Designing a nanobody against a Coemansia YCII-related domain

The binder covers a largely helical surface of a YCII-related domain-containing protein from Coemansia. Methionines and other nonpolar side chains lie there among acidic and basic residues, with a short stretch of loop alongside. Every structure here, and every gain, loss or lack of change in binding, is a computed estimate rather than a measurement.

Target sequence, possibly one domain of the full protein: MSAEAASPPSSAADDVPKKTFVVIVSDFKDAEALNRRLSVRQMHLAEATNRRKKGSLVSGGAILDSHDDGKMVGSALVMRADSKEQIIEMLMSDPYTMGKAWDLDTVQIYPYVEADF

Starting nanobody (VHH): EVQLVESGGGLVQPGGSLRLSCAASGRDRSFGPIGWYRQAPGKGRELVAGISTRFENPGYADSVKGRFTISRDNAKNTLYLQMNSLRPEDTAVYYCAFAVRRLRDDERFFIEYWGQGTLVTVSS

Modelled complex:
Amino acid sequence: MSAEAASPPSSAADDVPKKTFVVIVSDFKDAEALNRRLSVRQMHLAEATNRRKKGSLVSGGAILDSHDDGKMVGSALVMRADSKEQIIEMLMSDPYTMGKAWDLDTVQIYPYVEADF
Amino acid sequence: EVQLVESGGGLVQPGGSLRLSCAASGRDRSFGPIGWYRQAPGKGRELVAGISTRFENPGYADSVKGRFTISRDNAKNTLYLQMNSLRPEDTAVYYCAFAVRRLRDDERFFIEYWGQGTLVTVSS
């Protein structure tokens, strides 16, 4: 599953400025964490699709521990919301959090602006 | 503090149905993600179904999709899991769990509350 880092549709819900954040989160480090991630991955992708349609997810992907035969060990996302608090709410309800893949105690959330090339 | 009490478990034949309930009480009983989990003998606890407090997109594990339905009655502060077409592999202790964001930075990002569990046995 590749990250779709394209700009959101120009006709998405207008009129309310949204703030963009980069989000980095690690998975739990125990031996079963990857199995838990895989067990909820389809649920996570369904939610990600919905969030992309709503404009709250701009891009996302798994962090790997290696390019060669790499295992998923976390996620990096570009998200949009009215506040950091809304970002945290979305992360808390994400299937990766509920299924104990993401360790939200590791989360980093930064204000972000995309460069225009 | 939040207290969660599951009920509705029992013994049922394959193909049967059960409805589990999770009654929530206490001061922090709103606004976090809530879900049903299960733990079969000798296995780890797994997420079965989850829903946000906004009910935007209920999610289901692949093994139960199409057979189980999660729902919430806000007036009764109760979460339900309707389980249809039950199979022996659905045998487990079922728990509800609820997360509340911590506002303090010196401990875990959030607190989880868990019920005591209700046993579901599906046996031919």

Numbering runs sequentially along each chain, with no antibody scheme. In the starting model, the binder's P33 in CDR1 and framework residues Y37 and L47 gather around target M98. In CDR2, R54 and E56 pair with target E89 and K54, while CDR3 reaches from target I88 to V107. All edits are to the binder, and each candidate is compared with the current lead, initially this starting design.

Can F109H with E112R, both in CDR3, be regarded as beneficial for engaging the target?

Prediction: No, the pair is strongly detrimental. In the current lead, F109 rests against target I88, L104, D105 and V107, and its backbone hydrogen-bonds to D105. E112 forms a salt bridge with target K100. The candidate cannot be placed reliably on the target. Histidine is more polar than phenylalanine, and arginine would face a like charge at K100, so either edit could be responsible.

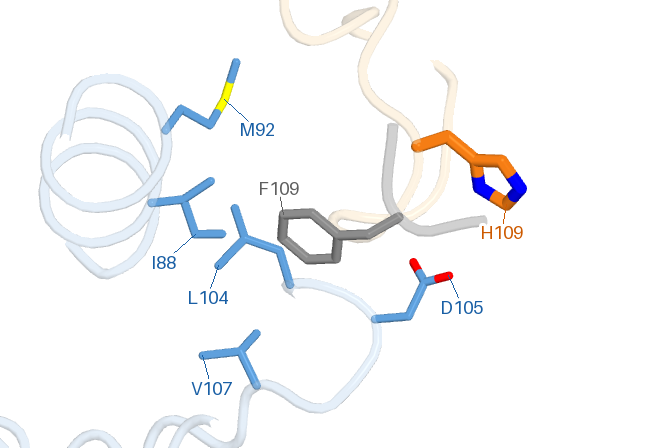
F109H beside target I88, M92, L104, D105 and V107, with the old side chain gray, the new one orange and target residues blue. Here and below, any dashes link polar atoms that lie close in one sampled model; the text goes by what most predictions agree on, which may be fewer bonds.

Should I prioritize S52G in CDR2 with F109K in CDR3 when choosing which binders to make?

Prediction: No, deprioritize it; binding falls. S52 only grazes target S93, while F109 occupies a mostly nonpolar patch. The model finds no dependable arrangement for the new complex. Lysine may be a poor match for that patch despite the nearby D105, and glycine may loosen CDR2, but the effects cannot be separated.

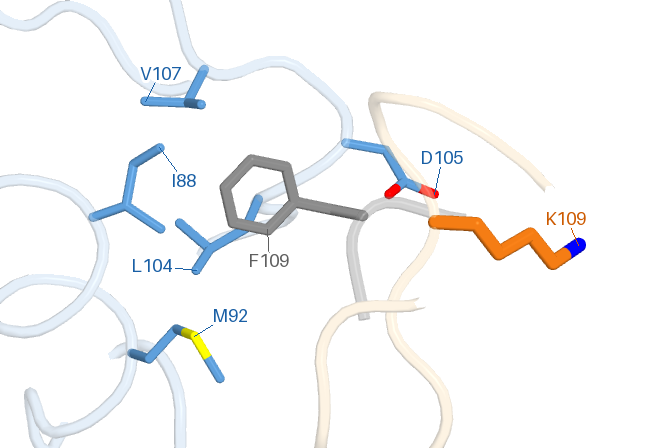
F109K with target I88, M92, L104, D105 and V107.

Up, down or flat: how does F110S in CDR3 affect binding?

Prediction: Down, by a large margin. F110 lies against target M92, T97 and L104, and with serine there the binder's placement becomes uncertain. This lone edit implicates the position directly. A small polar side chain probably leaves uncovered the nonpolar surface that the ring buries.

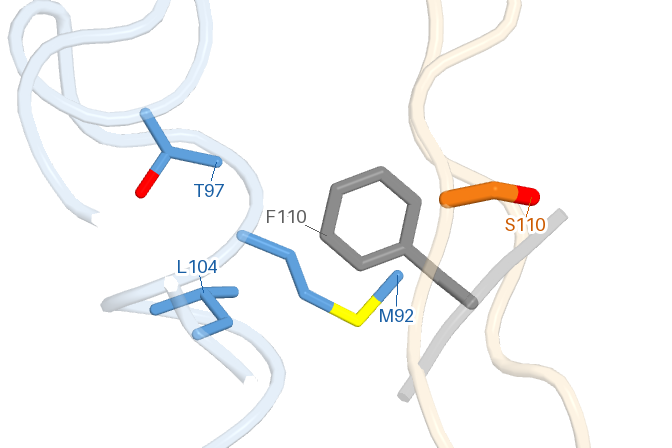
F110S with target M92, T97 and L104.

Is S52T with G59D, both in CDR2, beneficial for engaging the target?

Prediction: No, it is highly detrimental. S52 and G59 make only glancing contact with target S93 and M43, respectively, yet the candidate yields no trustworthy complex. Such light contacts do not explain the loss. Aspartate may bring an unwelcome charge near M43, or threonine's extra methyl group may crowd the loop.

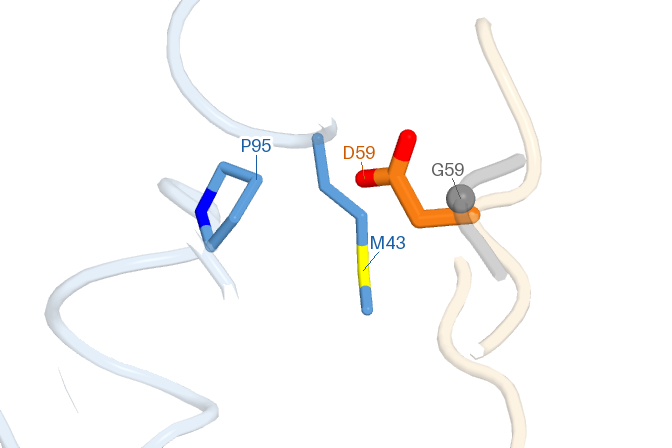
G59D with target M43 and P95.

Does F109L with F110I in CDR3 deserve priority?

Prediction: No particular reason; binding is about unchanged. L109 keeps the contact with target L104 and the backbone hydrogen bond to D105, but no longer leans on I88, D105 or V107. I110 retains target M92 and L104 while letting go of T97. Nonpolar character seems to matter more here than aromatic rings do. The starting design remains the current lead.

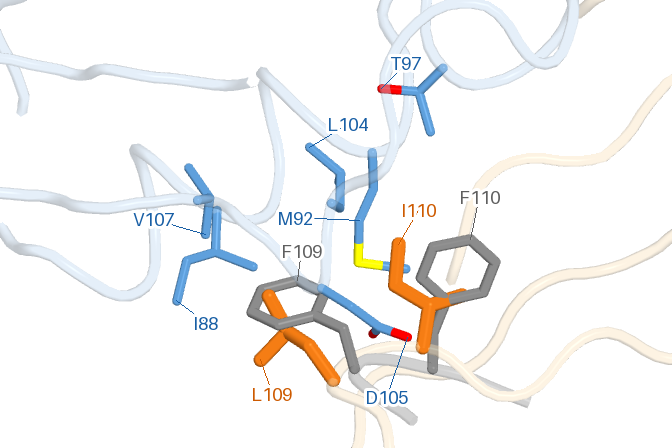
F109L and F110I with target I88, M92, T97, L104, D105 and V107.

Does G35V in CDR1 with R101V in CDR3 send binding up, down or leave it flat?

Prediction: Down, steeply. G35 sits at the fringe of target M98, and R101 lies against target I88 and M92. The edited binder has no reliable position on the target. Valine may be too bulky in place of glycine, too short in place of arginine, or both.

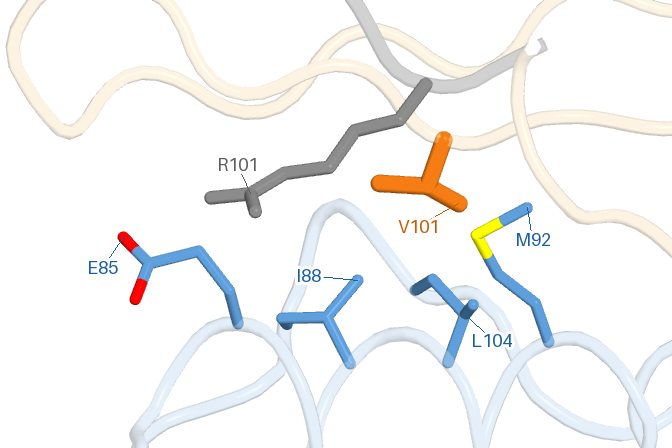
R101V with target E85, I88, M92 and L104.

Can I34V in CDR1 with I51Y in CDR2 be considered beneficial?

Prediction: No, it is detrimental. Both isoleucines brush target M98, as do their replacements, and Y51 also skims target S93. Elsewhere, binder F109 loses its backbone hydrogen bond to target D105. The local contacts change too little to explain the result. These positions usually face the nanobody's core, so altered internal packing is one possibility.

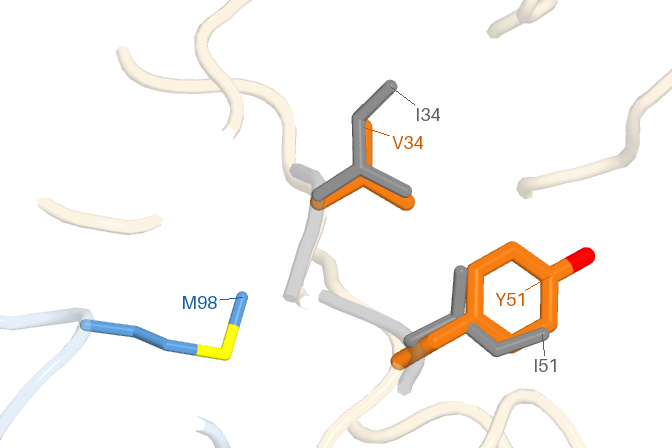
I51Y and I34V with target M98.

Should I prioritize I34M in CDR1 with F110Y in CDR3?

Prediction: Yes, prioritize it; binding rises. M34 grazes target M98 as isoleucine does, and Y110 keeps the phenylalanine's contacts with target M92, T97 and L104. Binder F55 gains a contact with target M90. The F109 backbone hydrogen bond to D105 disappears here too, so losing it need not be costly. A subtle change of fit may underlie the gain, but neither edit can claim it alone. Both carry forward in the current lead.

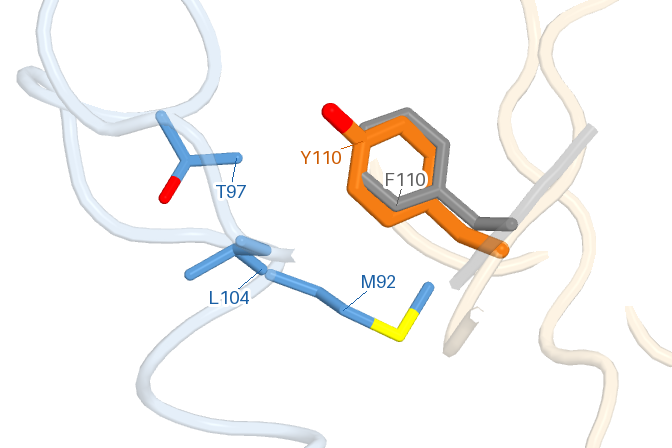
F110Y with target M92, T97 and L104.

Up, down or flat: what follows from G59V in CDR2 with F109A in CDR3?

Prediction: Flat, or nearly so. V59 turns a faint touch on target M43 into a firm contact. A109 gives up target I88, L104 and V107 and merely brushes D105, while binder L47 loses target V40. A gain at 59 may offset a loss at 109, or the ring may be dispensable in this setting. Neither edit is kept.

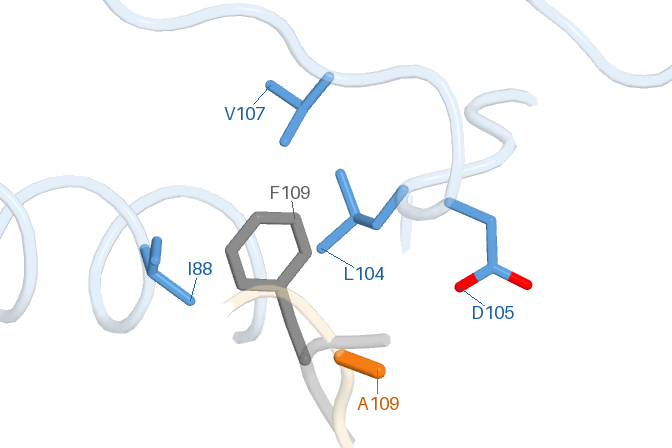
F109A with target I88, L104, D105 and V107.

Is G50L in CDR2 with R101Y in CDR3 beneficial for engagement?

Prediction: No, it is detrimental. G50 scarcely reaches target M98, whereas L50 presses against M43, P95 and M98. In the current lead, R101 forms a salt bridge with target E85 besides resting on I88 and M92. Y101 keeps the nonpolar contacts but cannot pair charges. The lost bridge or crowding by leucine may outweigh the added contact.

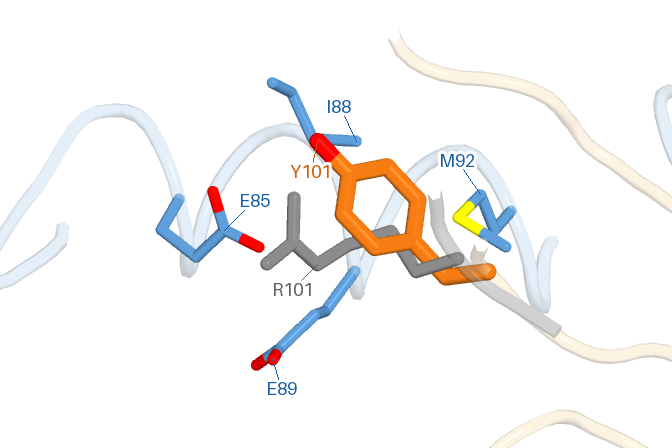
R101Y with target E85, I88, E89 and M92.

Should R101Y with E112W, both in CDR3, take priority?

Prediction: No, deprioritize it; binding falls. This time Y101 holds no stable contact with the target, giving up E85, I88 and M92. W112 trades the salt bridge with target K100 for contact with M98. The loss of complementary charges is a plausible cause, although neither edit is tested alone.

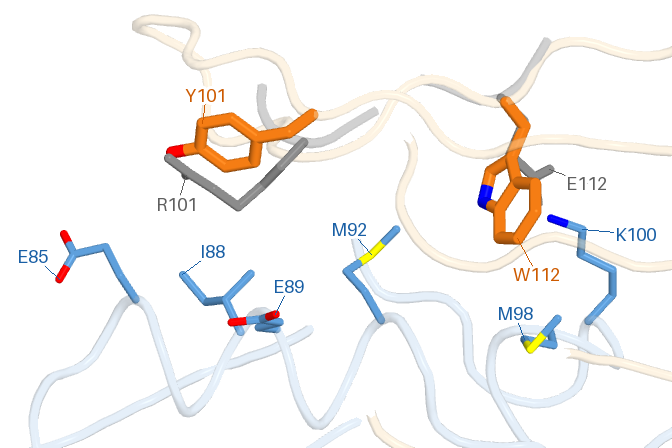
R101Y and E112W with target E85, I88, E89, M92, M98 and K100.

Is binding up, down or flat with F55I in CDR2 and F109V in CDR3?

Prediction: Down. F55 rests against target M90, while I55 only skims target E47 and S93. V109 makes no lasting contact where phenylalanine meets target I88, L104 and V107. Since an earlier candidate tolerates alanine at 109, suspicion leans toward the lost ring at 55, though that candidate also carries G59V.

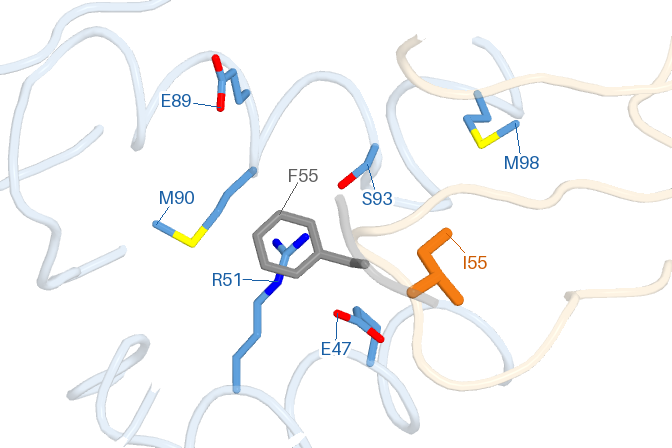
F55I with target E47, R51, E89, M90, S93 and M98.

Can A99L in CDR3 be regarded as beneficial?

Prediction: Yes, it is strongly beneficial. A99 just reaches target M92, and leucine extends that light touch to T97 and M98. Binder F109 gains contact with target M92 and D105 and recovers its backbone hydrogen bond to D105, while binder L47 loses target G99. With so little direct contact, leucine probably helps by filling space at the base of CDR3 and settling the loop against the target. A99L joins the current lead.

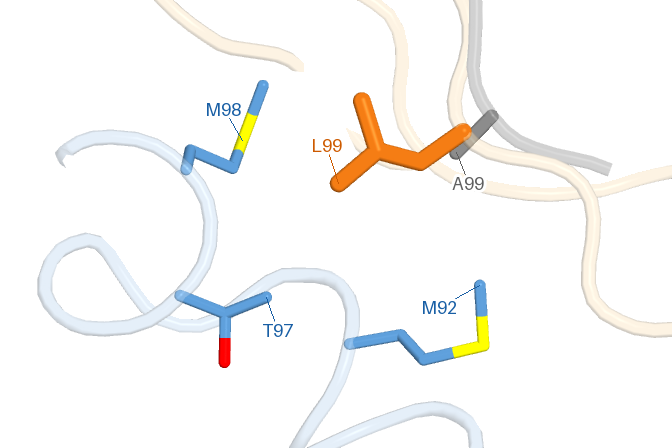
A99L with target M92, T97 and M98.

Should I prioritize L99I at the same CDR3 position?

Prediction: No, deprioritize it; binding falls sharply. Leucine lightly touches target M92, T97 and M98, whereas isoleucine bears more firmly on M98 alone. Binder R101 gains a salt bridge with target E85, but F109 loses M92 and E112 no longer lies snugly against K100. The two side chains are isomers, which points to shape: isoleucine branches nearer the backbone and may shift CDR3. The current lead keeps leucine.

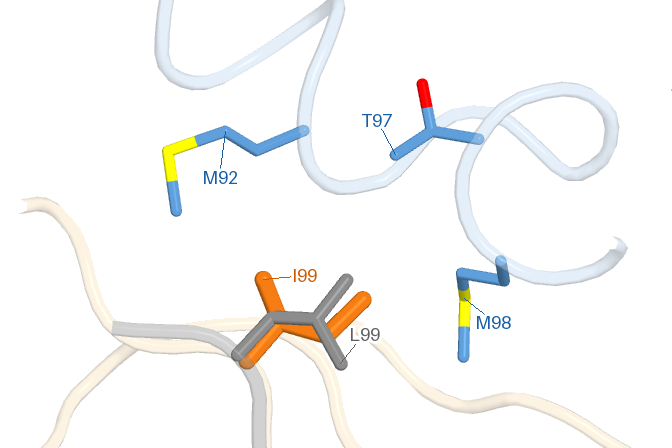
L99I with target M92, T97 and M98.

Up, down or flat: how does P33A in CDR1 with G59S in CDR2 affect binding?

Prediction: Up. A33 preserves proline's contacts with target M92, S93 and M98. S59 brushes target E47, S93 and P95 as well as the M43 that glycine touches. Binder S52 and the backbone of T53 gain hydrogen bonds to target E89, and binder L47 exchanges target V40 for P95. CDR2 appears to seat more closely, though the credit cannot be divided between the edits. Both are kept.

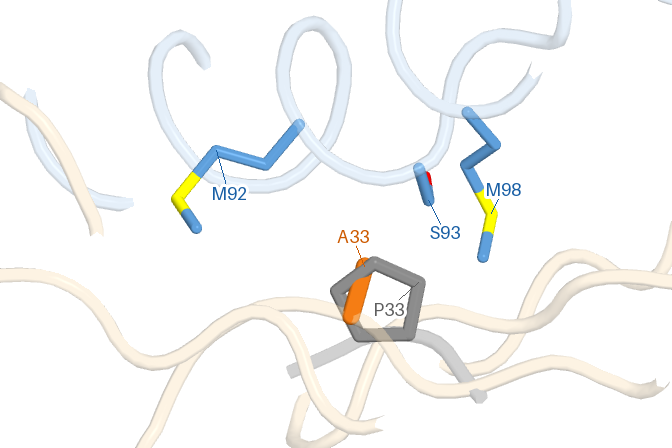
P33A with target M92, S93 and M98.

This last candidate is the best overall, carrying P33A, I34M, G59S, A99L and F110Y. Its interface is modelled with confidence, and it is predicted to bind far better than the starting design.

Final sequence: EVQLVESGGGLVQPGGSLRLSCAASGRDRSFGAMGWYRQAPGKGRELVAGISTRFENPSYADSVKGRFTISRDNAKNTLYLQMNSLRPEDTAVYYCAFLVRRLRDDERFYIEYWGQGTLVTVSS

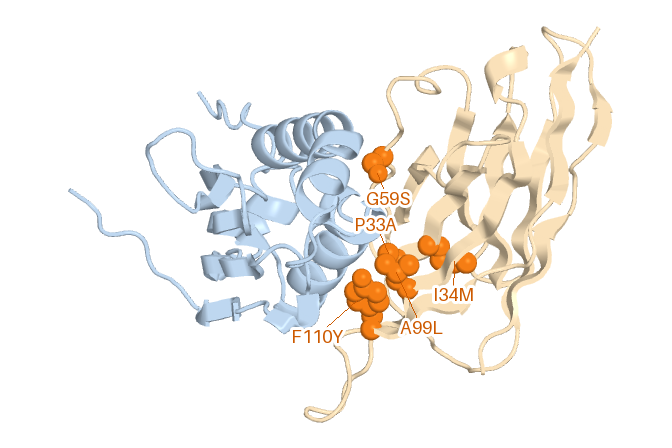
The whole final complex, with the target pale blue, the binder pale orange and side chains that differ from the start shown as orange spheres.

The predictions favor a binder that covers the target's nonpolar surface around M92, M98 and L104. Binder 110 calls for a sizeable hydrophobic side chain: tyrosine, phenylalanine and isoleucine all appear workable, while serine does not. At 99, leucine is strongly preferred to alanine or isoleucine. Position 109 is more forgiving, though phenylalanine reaches target I88, M92, L104 and V107. Around target M98, the final model uses binder A33, Y37 and L47, with Y37 hydrogen-bonding to the target backbone.

Around that center, the predictions favor matched polar partners. Binder S52, T53 and R54 converge on target E89, R108 pairs with D105, and E112 with K100. They also favor keeping R101 against target I88 and M92, and F55, which finally lies against target Q86 and E89. The clearest edits to avoid are F110S and L99I. With less certainty, since they occur only in paired edits, the predictions also discourage histidine or lysine at 109, aspartate at 59, added bulk at 35, 50 or 51, and replacing S52, R101 or E112.